# Minibinder substitutions against a Leptospira STAS domain protein

Target, a STAS domain protein from Leptospira: MKNAFALKELIIKQFDEGSKEIIIDFEGDVYLDSSGIGAIFNTQKYVTERQGSLKLRNLSRDVMTILRIANLDKHLDIIP

Starting binder: PLTKKKQEMVEYLKEVAERLKKVAKGNKNAAEIVVVALFLALLLGGYELDDAIEILKEVFKGDKKLQKYFEEHLEDYEDFYDFYKNN

All structures and binding changes here come from computer predictions, not laboratory measurements.

## V23F

The binder's Val23, in helix 1, rests against the target's Thr65 and Ile69. What happens when it becomes phenylalanine?

The variant is a better predicted binder and becomes the running best. Phe23 contacts target Asp62, Thr65 and Ile66, and binder Val16 picks up target Ala70. The ring probably covers more of this target helix than valine can reach.

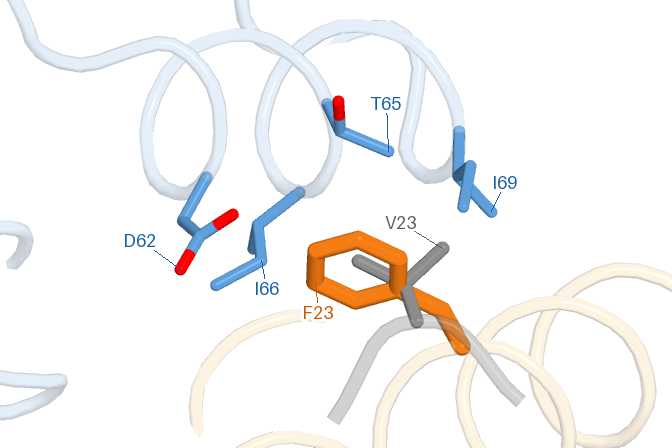
V23F beside target Asp62, Thr65, Ile66 and Ile69, with the old side chain gray, the new one orange and target residues blue. Here and below, any dashes link polar atoms that lie close in one sampled model; only those that persist from model to model count as bonds in the text.

## E15S

Glu15, also in binder helix 1, has no lasting contact with the target. Does serine make a difference?

Predicted binding is essentially unchanged, so Glu15 stays. Ser15 likewise makes no steady contact, although binder Phe80 gains one with target Asn42. Side-chain size and charge seem to matter little here.

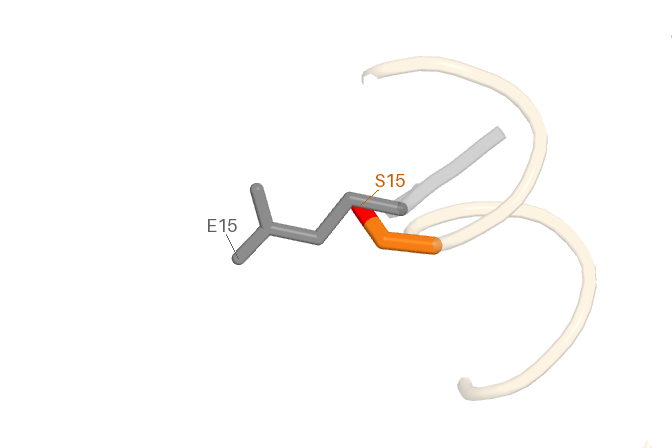
E15S, with no target residue near enough to be drawn.

## F23N

The binder's Phe23 lies against target Asp62, Thr65 and Ile66. How does asparagine compare?

It is predicted to impair binding severely, and Phe23 is retained. Asn23 touches target Thr65 and Ile69, as valine did. A small polar amide probably makes a poor cover for the largely nonpolar surface that the ring spans.

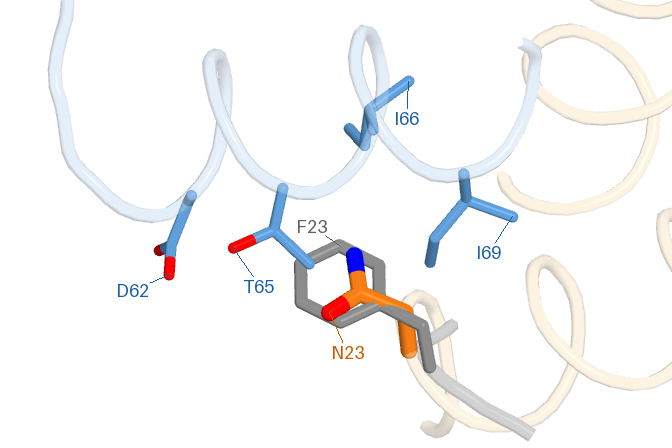
F23N with target Asp62, Thr65, Ile66 and Ile69.

## L44G

Leu44, in binder helix 2, nestles against target Phe41 and His75. What follows from replacing it with glycine?

The variant is expected to be a much weaker binder and is dropped. The model cannot place it reliably, so its contacts are unknown. Glycine removes the side chain that met those rings, and its flexibility may also loosen the helix.

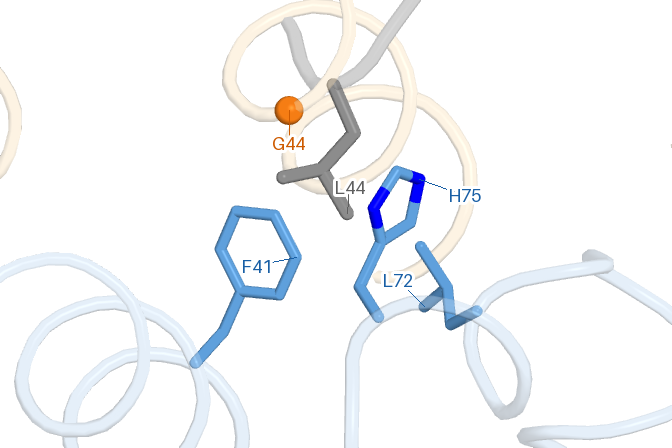
L44G with target Phe41, Leu72 and His75.

## R19E

Arg19, in binder helix 1, only grazes target Ile69. What does reversing its charge do?

The result is a far poorer predicted binder, so arginine remains. Glu19 grazes Ile69 too, which leaves the loss unexplained by contacts. Longer-range electrostatics or altered charge pairing within the binder might be responsible.

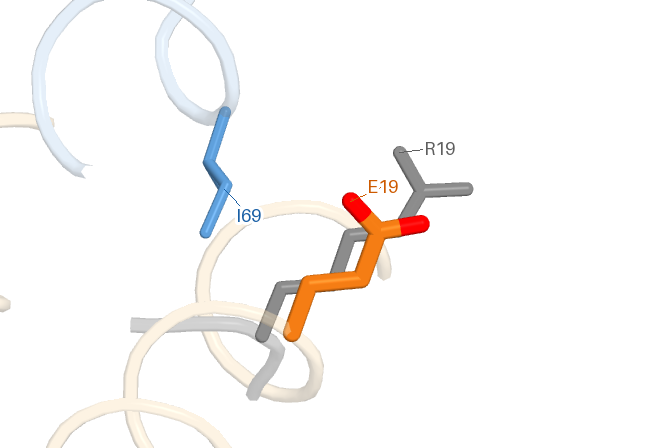
R19E near target Ile69.

## V36M

The binder's Val36, in helix 2, sits against target Ser34. How does methionine fare there?

V36M is predicted to improve binding and joins the running best. Met36 still meets Ser34. Elsewhere, binder Phe80 contacts target Asn42, binder Tyr84 forms a backbone hydrogen bond to that same asparagine, and binder Asn87 reaches target Tyr46. The longer, flexible side chain may fill the space better and help helix 4 settle.

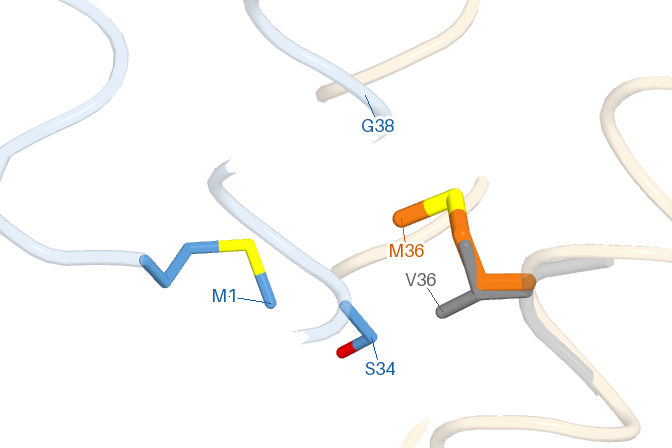
V36M with target Met1, Ser34 and Gly38.

## Y84E

Tyr84, in binder helix 4, leans on target Asn42 and Lys45 and makes backbone hydrogen bonds with both. What is the effect of glutamate?

Predicted binding falls sharply, and the tyrosine is kept. Glu84 only brushes those residues, and binder Asn87 loses target Tyr46, though binder Met36 gains target Ile37. An acid near lysine might look attractive, but the broad aromatic surface appears to matter more.

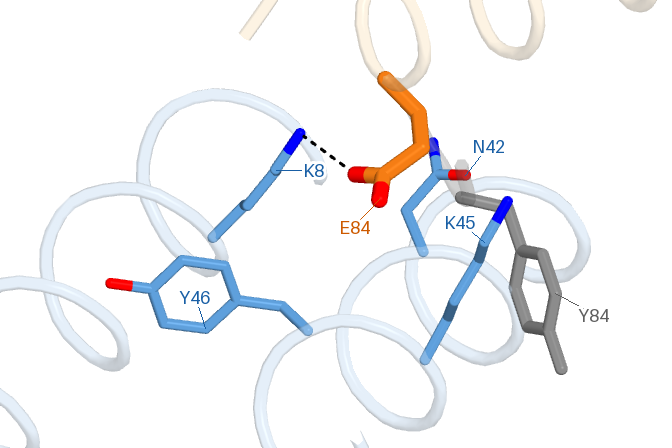
Y84E with target Lys8, Asn42, Lys45 and Tyr46, the old binder superimposed on the new pose.

## E32L

The binder's Glu32, in helix 2, both touches and hydrogen-bonds to target Ser34. What changes with leucine?

This variant is expected to be a far weaker binder and is set aside. Leu32 hardly reaches Ser34, which binder Ile33 now contacts. Binder Tyr84 loses its backbone hydrogen bond to target Asn42, and binder Asn87 leaves target Tyr46. Leucine's side chain cannot accept a hydrogen bond, so the binder likely loses a polar anchor.

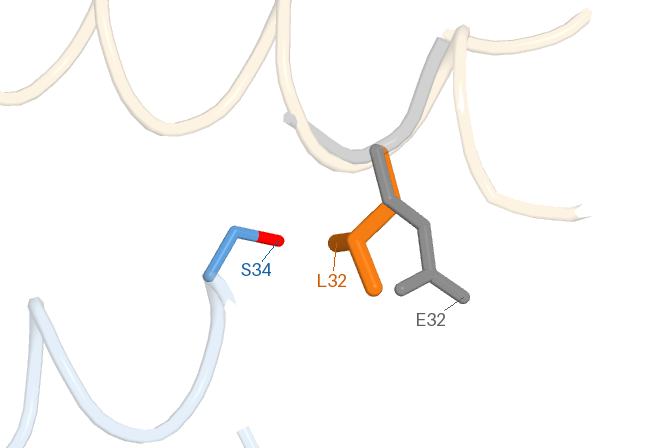
E32L beside target Ser34.

## L20F

Leu20, in binder helix 1, packs against target Ile66 and Ile69. How does phenylalanine perform in its place?

It is predicted to impair binding greatly, so Leu20 stays. Phe20 keeps both isoleucines and adds target Ala70, while binder Tyr84 loses its backbone hydrogen bond to target Asn42. The contacts alone do not account for so large a drop. The rigid ring may crowd a space that leucine already fills.

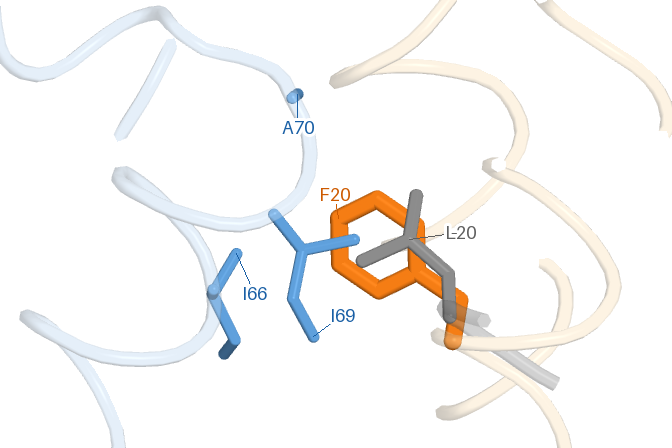
L20F with target Ile66, Ile69 and Ala70.

## A37V

Ala37, in binder helix 2, makes only glancing contact with target Ile66, Ala70 and Leu72. What does valine do here?

The variant is a better predicted binder and takes over as the running best. Val37 packs against Leu72, probably filling a small hydrophobic gap. The gain comes even though binder Tyr84 gives up its backbone hydrogen bond to target Asn42, suggesting that this bond is dispensable.

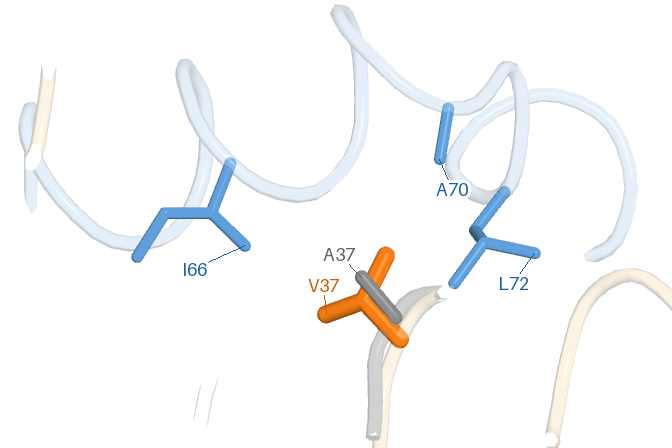
A37V with target Ile66, Ala70 and Leu72.

## K85Y

The binder's Lys85, in helix 4, skims target Lys45. Does tyrosine alter the picture?

Predicted binding stays about level, and the substitution is not adopted. Tyr85 rests on Lys45, but binder Phe23 loses a contact it had acquired with target Ile69, and binder Asn87 loses a hydrogen bond to target Lys8. These changes may cancel, or the position may simply contribute little.

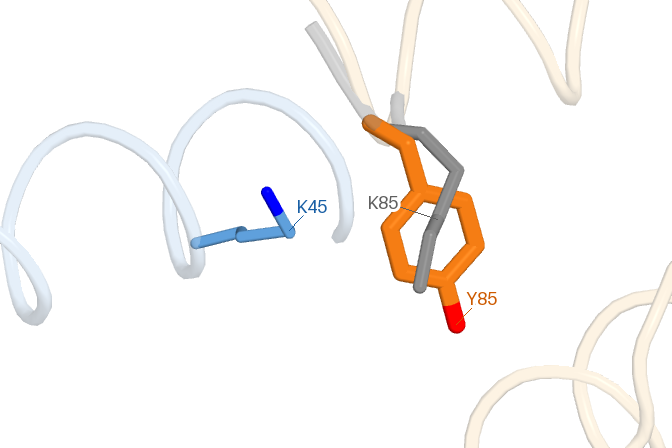
K85Y next to target Lys45.

## A41V

Ala41, in binder helix 2, lightly touches target Leu72. What comes of enlarging it to valine?

The variant is expected to bind about as well as the running best, which keeps Ala41. Val41 packs against Leu72, while binder Val16 loses target Ile69. With binder Val37 and Leu40 already covering Leu72, further bulk may have little to add.

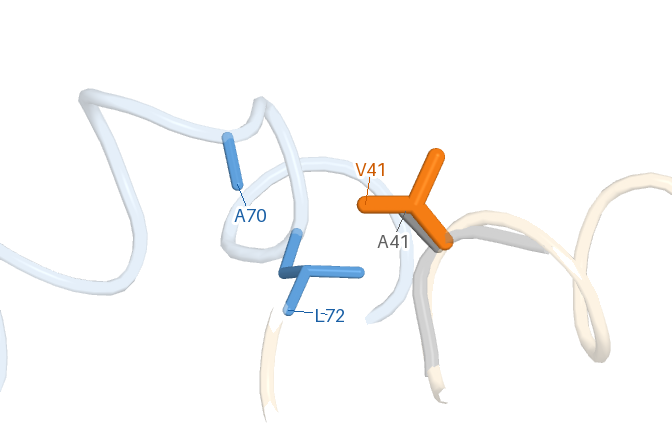
A41V with target Ala70 and Leu72.

## V16I

Val16, in binder helix 1, contacts target Ile69 and Ala70. How does isoleucine measure up?

There is no appreciable change in predicted binding, so valine is retained. Ile16 meets the same target residues. Both side chains are branched and hydrophobic, and the extra carbon apparently neither helps nor crowds.

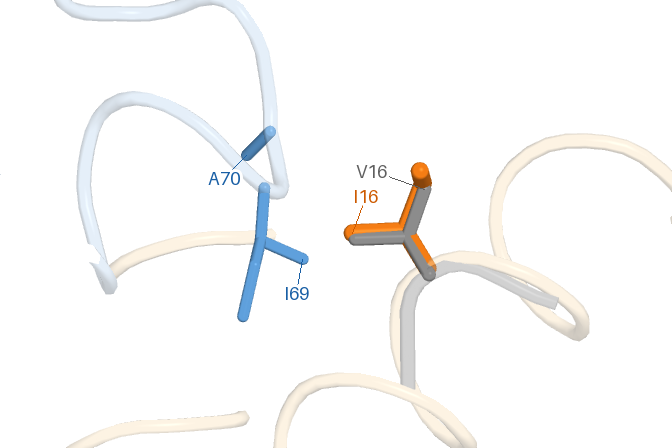
V16I with target Ile69 and Ala70.

## F80Y

The binder's Phe80, in helix 4, lies over target Gly38 and Asn42. What does adding a hydroxyl group do?

The two designs are comparable predicted binders, and Phe80 remains. Tyr80 preserves the packing and hydrogen-bonds to the backbone of Gly38, while binder Asn87 loses its hydrogen bond to target Lys8. The new bond may merely repay the cost of taking the hydroxyl out of water.

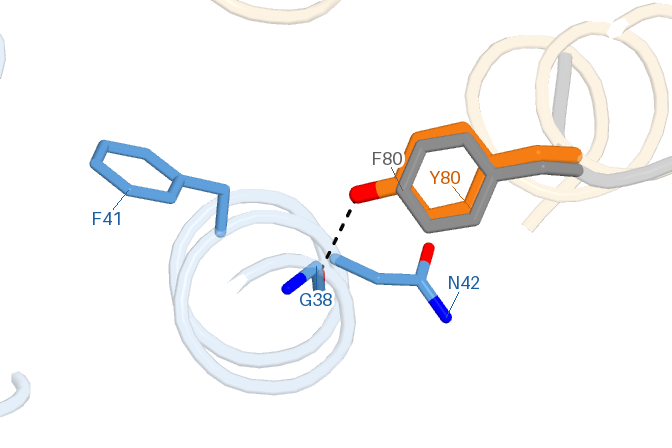
F80Y with target Gly38, Phe41 and Asn42.

## K85Q

Binder Lys85 has only a faint contact with target Lys45. What if it becomes uncharged glutamine?

Predicted binding hardly moves, and the running best is unchanged. Gln85 is just as marginal to Lys45, and binder Phe23 loses target Ile69. Since lysine, tyrosine and glutamine all fare alike, this position appears to be a tolerant edge of the interface.

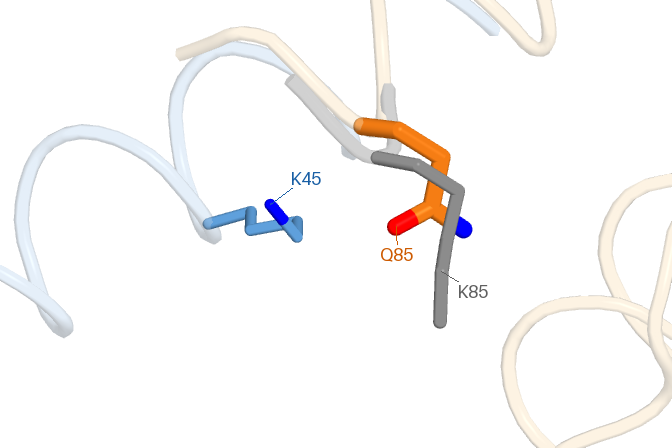
K85Q next to target Lys45.

## L20D

The binder's Leu20 sits against target Ile66 and Ile69. What is the outcome with aspartate?

The variant is a much poorer predicted binder and is not carried forward. No trustworthy binding arrangement emerges. Burying a short, charged side chain against isoleucines is probably costly. Taken with L20F, this suggests that the site needs both nonpolar character and the right shape.

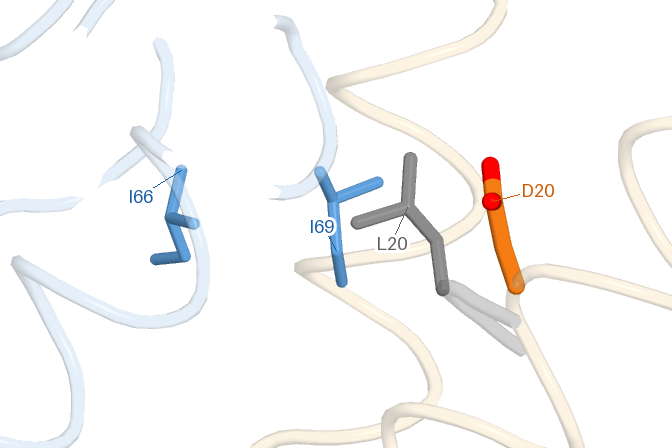
L20D with target Ile66 and Ile69.

## The resulting design

The best design overall is V23F+V36M+A37V. It is expected to be a much stronger binder than the starting sequence, and its interface is modelled with confidence.

Final binder: PLTKKKQEMVEYLKEVAERLKKFAKGNKNAAEIVVMVLFLALLLGGYELDDAIEILKEVFKGDKKLQKYFEEHLEDYEDFYDFYKNN

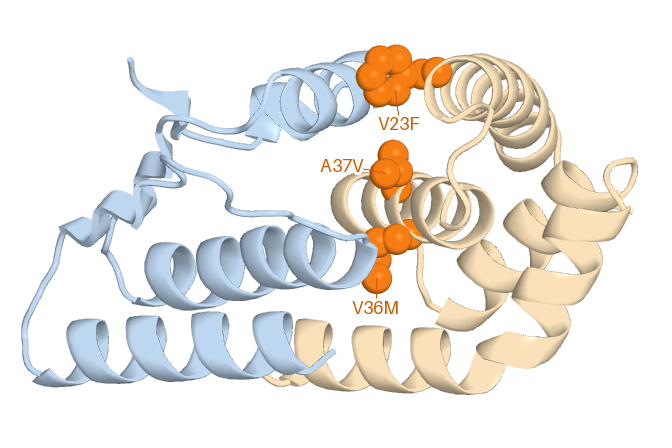
The whole complex, with the target pale blue, the binder pale orange and the side chains that differ from the start as orange spheres.

## What this target wants from a binder

The predictions favor close-fitting hydrophobic cover for the target surface formed by Ile66, Ile69, Ala70 and Leu72. On the binder, that means an aromatic ring at position 23, leucine at 20, valine at 37, and valine or isoleucine at 16. Binder Leu44 covers target Phe41 and His75. Binder Leu40 also contacts Phe41, though it was never varied.

Around target Ser34, the predictions favor a hydrogen-bond acceptor, binder Glu32, alongside the longer Met36, which also reaches target Gly38 in the final model. Along target Gly38, Asn42 and Lys45, they favor aromatics in binder helix 4: phenylalanine or tyrosine at 80, and tyrosine at 84. Arg19 is worth keeping despite its modest contact, while binder positions 15, 41 and 85 tolerate the substitutions tried.

The predictions argue against asparagine at binder position 23, aspartate or phenylalanine at 20, glycine at 44, leucine at 32, and glutamate at 19 or 84. An added contact or hydrogen bond does not by itself improve predicted binding; the gains appear to come from nonpolar side chains that fit the available space.